Shaping a nanobody against a DUF7674 protein from Nocardioides

The target is a DUF7674 domain-containing protein from Nocardioides, and the sequence used here may be a single domain of it. The site is a largely helical surface together with the tail at the C-terminus.

Target sequence: MSAEEFTRFAARLAAITSAVGDALEADGEERAPDMEVPVLWMSALGHAVAAVLPTLSEHTQRAVLDLVEDGMASGGELLRTAVATGLLEALAHDMDRSRVPRDLVEPLLGAQSRAYLRAWDEFTLGEPSP

Starting nanobody (VHH): QVQLVESGGGLVQAGGSLRLSCAASGYTSSIDTIGWFRQAPGKEREGVAAMLNFLGVNLYADSVKGRFTISRDKGKNTVYLQMDSLKPEDTATYYCAAGSSLEGRLNYDQWGQGTQVTVSS

In silico complex, binder last:
């Protein structure tokens, strides 16, 4: 079910690093997915990723963003939506505000994550592409 | 080629709901994205919601998240925009648009004629 996918995603992240969960808790958020508001929980997770990513090893940075890409590529509809509109959009906002270096994040994005952010960026500027 | 026809606009009181429809005909299987845009008088056209078929997700402008839902009728080439908790600032001409994507770069080259939505306070 959808809750099992989110629980598995959170467990896989914790196995890669505890730093993201630590950052969530420091901000008063729950480590466990909030299935009442899964997009909001995933948005909080995206901000936590942005906050800690510069402190992680290159290997761990890659592993975190590879997990995000797997959520986009292999997740069911609800998980894909939460990763895209929650986590990735939060990460993009933090790049725009220089809370995480764009040059650090962009090379770590997988193909589907990158395509979503390009689409979101063009769509939210209010101008259709020529 | 694809043709797009919007319907479902009208006058509604603030807090009310409307459901817009966009009937698509033609080569709809080649559409990478179909979505809704709106333009209020004196303002630039802005994106409201879109289906990103090539990624299997939908996206929404921040101003409508949680209030609007984009969906598709699986048995027909019709895309809907369910608009709930409407506000006077949602007043605009709403356009359905379809297009292609290249690695996330969207190009909306097919547009409907538009349908008016007016939200009274």
């Amino acid at each position: 079910m959808s809750a099992e996918e989110f629980t598995r995603f959170a467990a896989r992240l914790a196995a890669i690093t505890s730093a993201v969960g630590d950052a969530l808790e420091a901000d008063g958020e729950e480590r466990a997915p909030d299935m009442e508001v899964p997009v909001l929980w995933m948005s909080a997770l995206g901000h936590a990723v942005a906050a800690v990513l510069p402190t992680l090893s290159e290997h761990t940075q890659r592993a975190v963003l590879d997990l995000v890409e797997d959520g986009m590529a292999s997740g069911g509809e609800l998980l894909r939506t939460a990763v895209a509109t929650g986590l990735l959009e939060a990460l993009a906002h933090d790049m725009d505000r220089s809370r995480v270096p764009r040059d650090l994040v962009e090379p770590l994005l997988g193909a589907q994550s990158r395509a979503y952010l390009r689409a979101w960026d063009e769509f939210t500027l209010g101008e259709p592409s020529p | 080629q694809v043709q797009l026809v919007e319907s479902g606009g009208g006058l509604v009181q603030a807090g009310g709901s409307l459901r817009l429809s966009c009937a698509a005909s033609g080569y709809t299987s080649s559409i990478d994205t179909i979505g809704w845009f709106r333009q209020a008088p004196g303002k630039e056209r802005e994106g409201v919601a879109a289906m990103l078929n090539f990624l299997g997700v939908n996206l929404y402008a921040d101003s409508v998240k949680g209030r609007f839902t984009i969906s598709r009728d699986k048995g027909k080439n019709t895309v809907y925009l369910q608009m709930d908790s409407l506000k006077p600032e949602d007043t605009a001409t709403y356009y359905c648009a379809a297009g292609s994507s290249l690695e996330g770069r969207l190009n909306y080259d097919q547009w409907g004629q538009g349908t008016q939505v007016t939200v009274s306070s």

All structures here are computed, and every verdict on binding is a prediction rather than a measurement. Numbering runs sequentially along each chain, without an antibody numbering scheme.

At the start, the nanobody's CDR2 region lies against target R80 and the helical stretch from Q112 to F123, while CDR3 meets target R118, A119, E122 and S129. The framework also takes part, with binder F37 against target F123 and binder K65 in a salt bridge with target E89. Each step edits the nanobody and is compared with the working design, the best one so far.

What happens when V57P, E103R and Y108F are made together? Predicted affinity falls sharply. In the working design, binder V57 rests against target R80 and Y116, binder E103 forms a salt bridge with target R118, and binder Y108 only grazes the site. The variant cannot be placed reliably, so its contacts are unknown. Proline may strain the CDR2 backbone, and arginine would bring a positive charge up to target R118, but no single edit can be blamed.

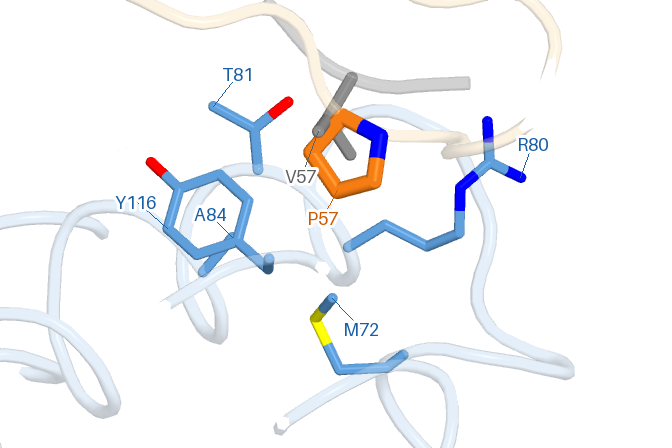
V57P near target R80, T81 and Y116, with the old side chain in gray, the new one in orange and target residues in blue. These views use one predicted model apiece and draw its polar contacts as dashes; some don't hold up in repeat predictions, and the text doesn't count them.

How does A50F fare? It is predicted to be very damaging. The methyl group of binder A50 sits against target F123, and with phenylalanine there the model finds no dependable binding arrangement. A likely reason is that the target's ring already fills this space, leaving no room for another.

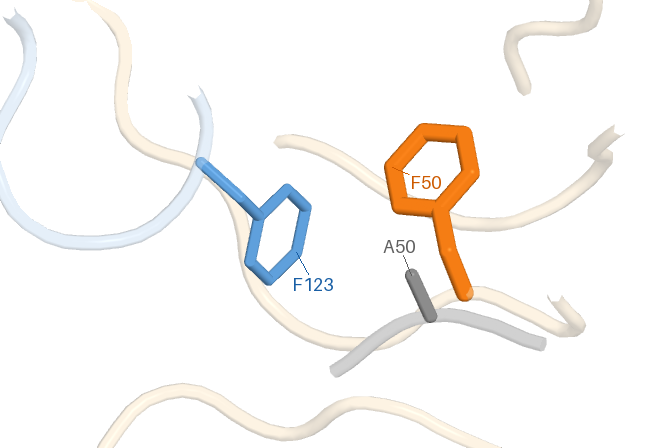
A50F beside target F123.

What do A50G, F54Y and N107T do as a set? Their predicted effect is strongly negative. Glycine removes the methyl group that meets target F123, whereas binder F54 and N107 make only glancing contacts to begin with. That makes A50G a reasonable suspect, though the variant's placement is uncertain and this step does not separate the edits.

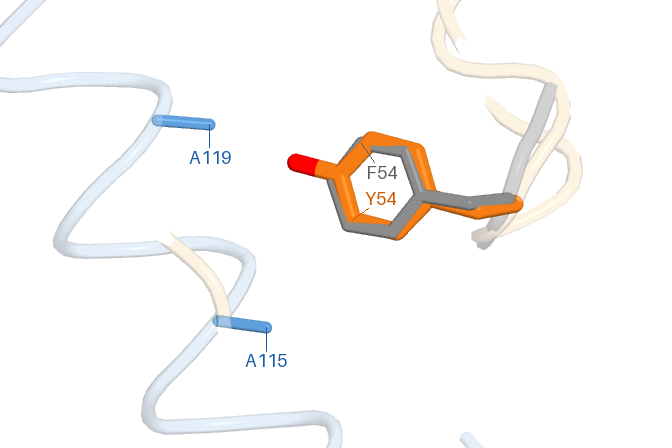
F54Y with target A115 and A119.

Where does the combination of N58Y, G104L and N107R lead? Predicted affinity drops a long way. Binder Y58 gains packing and hydrogen bonds with target E77 and T81. However, the main-chain hydrogen bond between binder G104 and target A119 disappears, and binder R107 finds no stable partner. The gains in CDR2 may be outweighed by a loosened CDR3, a reminder that new contacts alone need not improve a design.

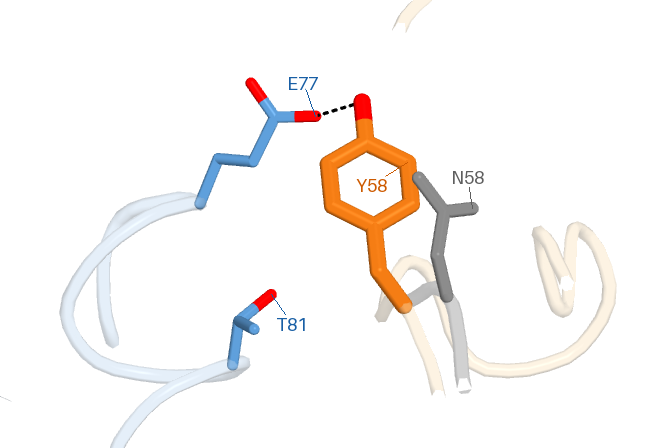
N58Y with target E77 and T81.

What follows from L52N, G56N and L106I? Together they are predicted to be highly damaging. Binder position 52 loses its hydrophobic contact with target Y116. Binder I106 only brushes target E122, where leucine lay against A119 and made backbone hydrogen bonds to E122 and S129. Binder N56 adds packing against target R80, but binder F37 leaves target F123 and binder G104 loses its hydrogen bond. The harm appears to be spread across the interface.

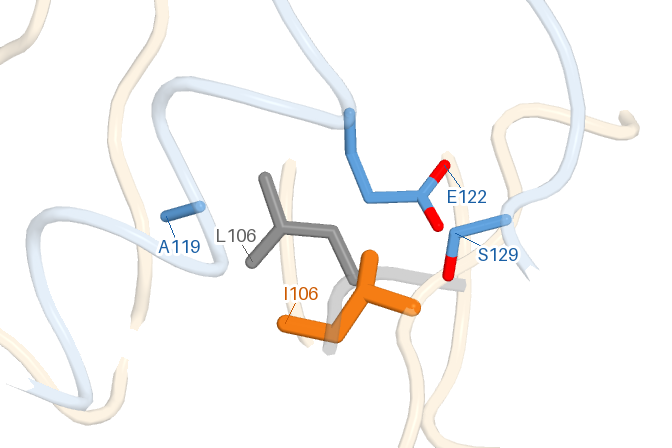
L106I with target A119, E122 and S129.

How does the design respond to L59I, G104V and N107L? Predicted affinity falls. Binder I59 still meets target Y116, W120 and F123, and binder L107 gains contact with target A119 and E122. Yet binder V104 lacks glycine's hydrogen bond, and binder L106 lets go of those same residues, A119 and E122. A rearranged CDR3 is a plausible cause, although L59I may contribute.

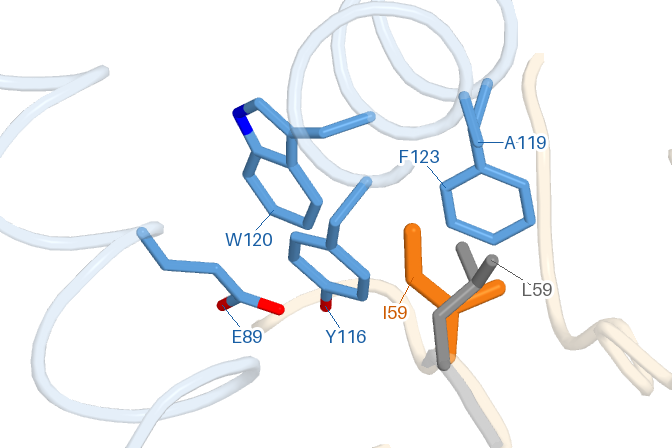
L59I with target Y116, W120 and F123 among its neighbors.

What does G104Y do by itself? The predicted effect is large and negative. The tyrosine reaches target A115, but the main-chain hydrogen bond to target A119 is lost, as it is with leucine and valine. Because this edit stands alone, it points to a need for glycine, whose small size and flexible backbone probably let CDR3 approach the helix closely. The starting nanobody remains the working design.

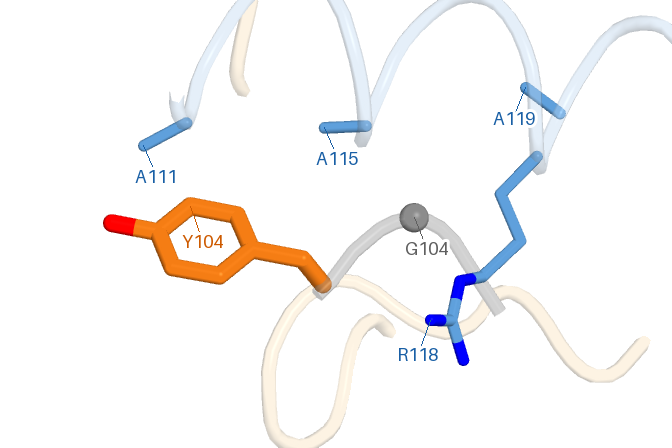
G104Y near target A115, R118 and A119.

What comes of L55W, L59M and L106M? Predicted affinity rises, and this variant becomes the working design. Binder W55 keeps leucine's contacts with target A115 and Y116, extends to M72 and R80, and hydrogen-bonds to Q112 and, through its backbone, to R80. Tryptophan offers a broad nonpolar face plus a hydrogen-bond donor, which seems to suit this mixed patch. Binder M59 adds target A119 to its aromatic partners, while binder M106 stays against A119 but lacks leucine's backbone hydrogen bonds.

The nanobody also shifts on the target. Binder G47 gains a main-chain hydrogen bond with target F123, and binder F37 and F54 reach target G126 and Q112 respectively, while binder G56 and V57 release target R80. The credit belongs to the edits as a group.

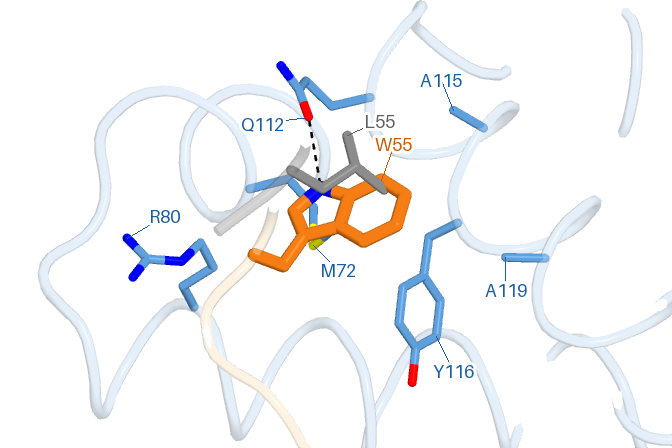
L55W among target M72, R80, Q112, A115 and Y116.

How does A50G behave alone in this working design? Its predicted effect is negative. Without the methyl group, binder position 50 hardly reaches target F123. Taken with the earlier phenylalanine result, this suggests a snug space that alanine fills, glycine leaves partly empty and a ring overfills.

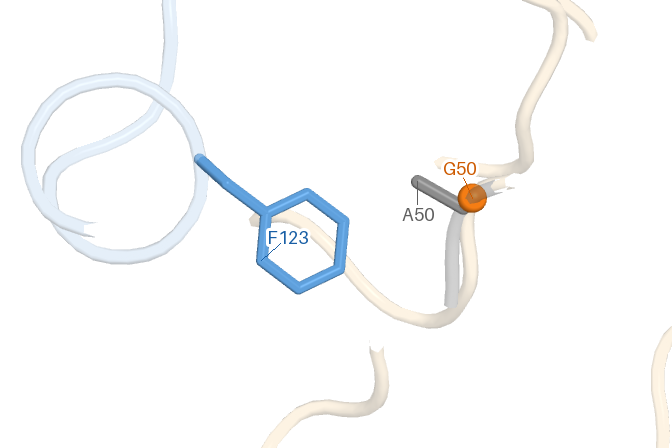
A50G beside target F123.

What is the result of W55I, M59L and Y108F? Predicted affinity falls steeply. No trustworthy placement emerges for the variant, so only the old contacts offer guidance. Isoleucine is unlikely to span the patch from target M72 to Y116 as binder W55 does, and its side chain cannot hydrogen-bond to target Q112. The other edits may add to the loss.

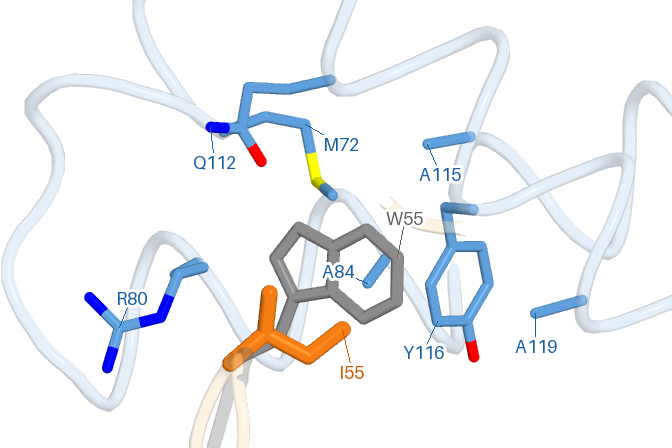
W55I near target M72, R80, Q112 and Y116, with the variant laid onto the earlier design's pose.

What about V57W? It is predicted to be severely damaging. Binder V57 now lies against target T81, and the tryptophan variant has no reliable modelled position. The large ring may crowd the target helix or the nearby binder W55, though there are no contacts to confirm this.

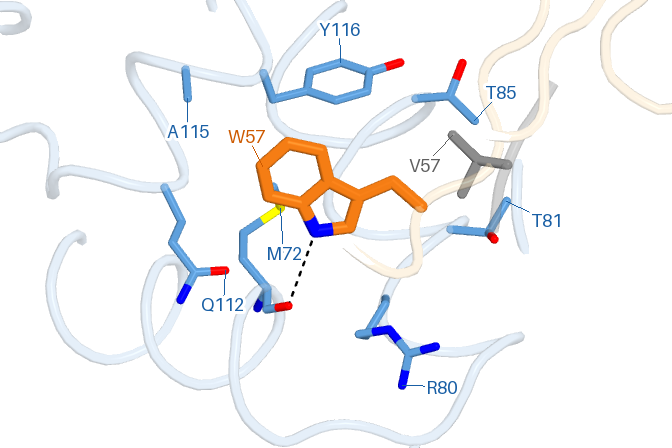
V57W with target R80, T81, T85 and Y116 nearby.

How do W55L, M59L and Y108F compare with the working design? The predicted effect is strongly negative. With the starting leucines restored, binder position 55 loses target M72, R80 and Q112, and position 59 loses target A119. Binder F108 makes no lasting contact. The nanobody shifts, regaining some of its original contacts with target R80 but losing the hydrogen bond from binder G47 to target F123. This supports the value of W55 and M59 as a pair, although Y108F clouds the comparison.

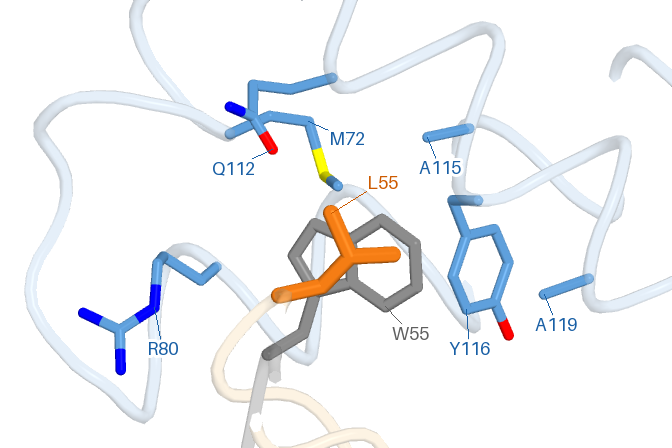
W55L among target M72, R80, Q112, A115 and Y116.

What does R105M bring? It is predicted to be tolerated, with essentially no change, and it is not carried forward. Binder R105 has no consistent partner in this working design, and methionine settles against target R118. That added contact seems to count for little.

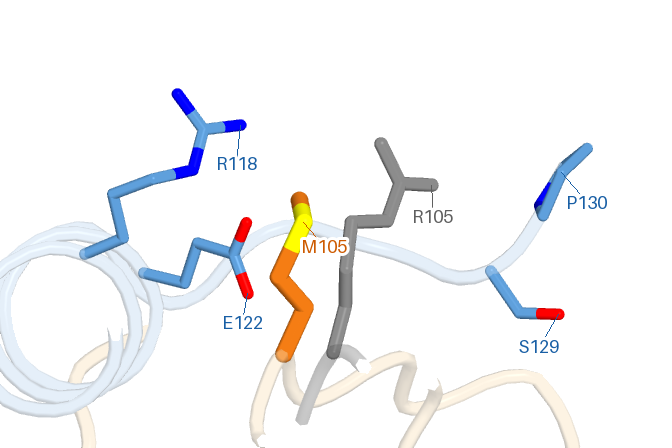
R105M near target R118 and E122.

How does L52P turn out? Predicted affinity declines. Binder L52 only skims target Y116 and A119, so proline gives up little directly. Other contacts change, however: binder F54 leaves target Q112, binder W55 trades packing against target R80 for A119, and binder G47 loses its bond to target F123. Proline's rigid backbone may reshape the loop that presents these aromatic side chains.

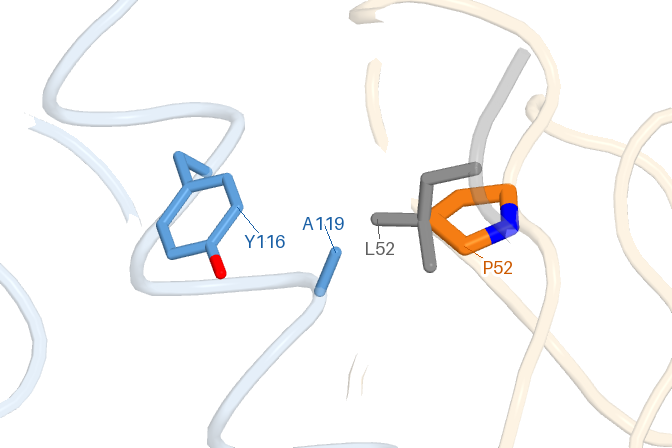
L52P with target Y116 and A119.

What is the effect of M59I alone? The edit is predicted to be damaging. Isoleucine retains target Y116, W120 and F123 but loses A119, which binder W55 now touches instead. Being hydrophobic is evidently not enough here. Methionine's long, flexible chain probably fits among the target's rings better than a side chain that branches next to the backbone.

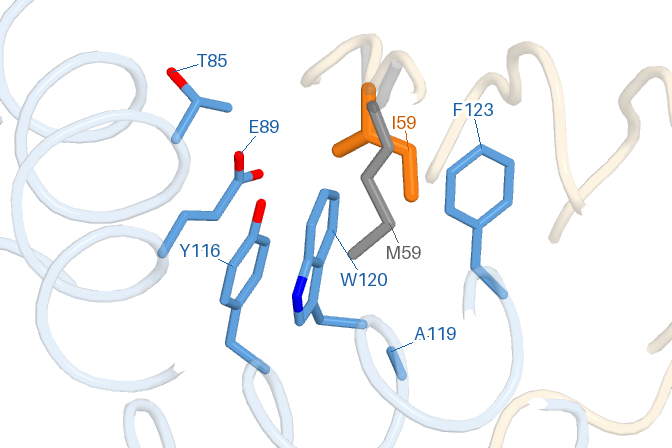
M59I with target Y116, A119, W120 and F123.

Where does Y108L take the design? The predicted effect is positive, and the edit joins the working design. Binder Y108 only grazes target F123, whereas leucine lies against target P128 and forms a main-chain hydrogen bond with S129. Binder F37 also reaches P128, and binder E103 and G104 regain their backbone hydrogen bonds to target R118 and A119. The smaller aliphatic side chain may let the target's tail and CDR3 settle together.

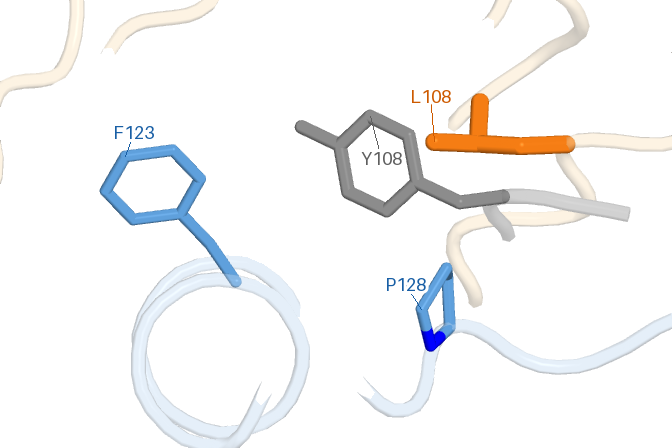
Y108L with target F123 and P128.

What happens with W55P, G104S and L108Y? Predicted affinity falls far below that of the working design. Binder P55 keeps target M72, Y116 and the backbone bond to R80, but covers less of the patch and loses Q112. Binder S104 loses the bond to target A119, and binder Y108, F37 and R45 lack the working design's contacts with the tail. Each edit disturbs a feature that earlier steps favor, so all may share in the loss.

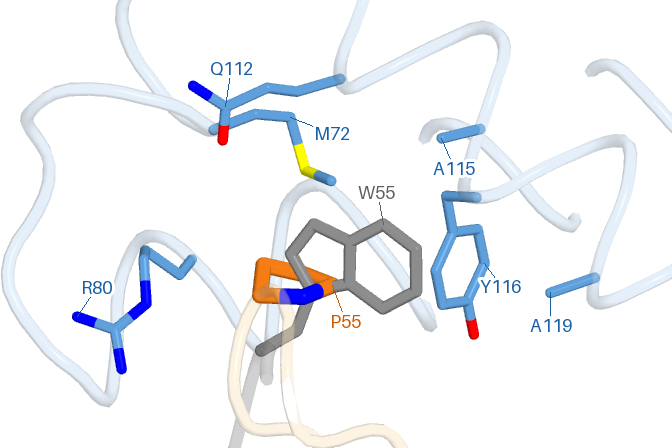
W55P among target M72, R80, Q112, A115 and Y116.

How do M59L, M106L and N107A fare together? They are predicted to be very damaging. In the working design, binder M106 lies against target A119, E122, F123 and P128. Leucine preserves that packing but loses a main-chain hydrogen bond to target S129. Binder L59 loses target A119, and binder A107 no longer brushes the tail. In CDR2, binder F54, W55 and V57 lose packing against target Q112, R80 and T81 respectively. Conservative edits can apparently unsettle a wide area, though their separate shares are unknown.

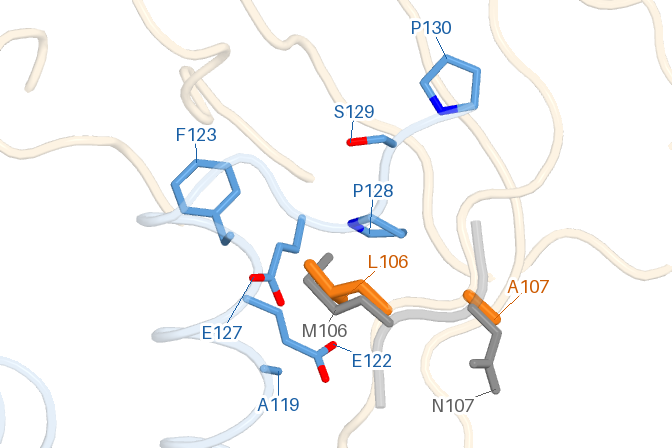
M106L and N107A near target A119, E122, F123, P128 and S129.

The best design overall carries L55W, L59M, L106M and Y108L. Its predicted affinity is far above that of the start, and its interface is modelled with confidence.

Final nanobody: QVQLVESGGGLVQAGGSLRLSCAASGYTSSIDTIGWFRQAPGKEREGVAAMLNFWGVNMYADSVKGRFTISRDKGKNTVYLQMDSLKPEDTATYYCAAGSSLEGRMNLDQWGQGTQVTVSS

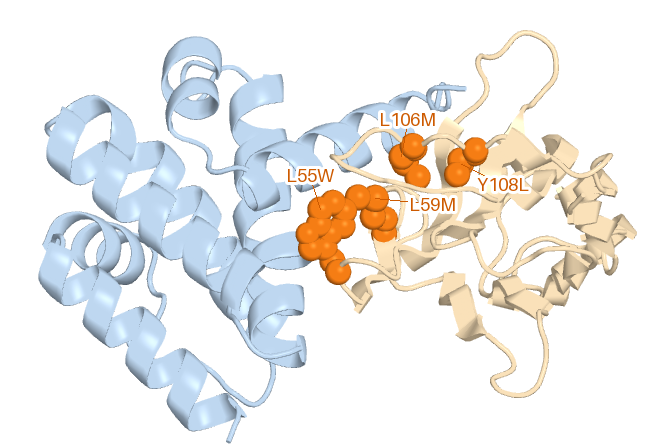
The whole final complex, with the target in pale blue, the binder in pale orange and the side chains that differ from the start as orange spheres.

For this target, the predictions favor a binder that fits closely around the aromatic residues Y116, W120 and F123 while also holding the tail. In CDR2, they favor tryptophan at binder position 55 to span target M72, R80, Q112, A115 and Y116, flexible methionine at 59, and alanine at 50 against target F123. In CDR3, they favor glycine at 104 for the backbone bond to target A119 and leucine at 108 against target P128. Methionine at 106 links the helix and tail, though its own contribution is never isolated. Binder F37, R45, G47 and K65 supply supporting framework contacts, and position 105 accepts either arginine or methionine in the one comparison made.

The predictions argue against replacing binder G104, putting bulky rings at 50 or 57, trimming 50 to glycine, or placing proline at 52 or isoleucine at 59. More broadly, they favor side chains that fill the available space while preserving the backbone hydrogen bonds to the target's helix and tail.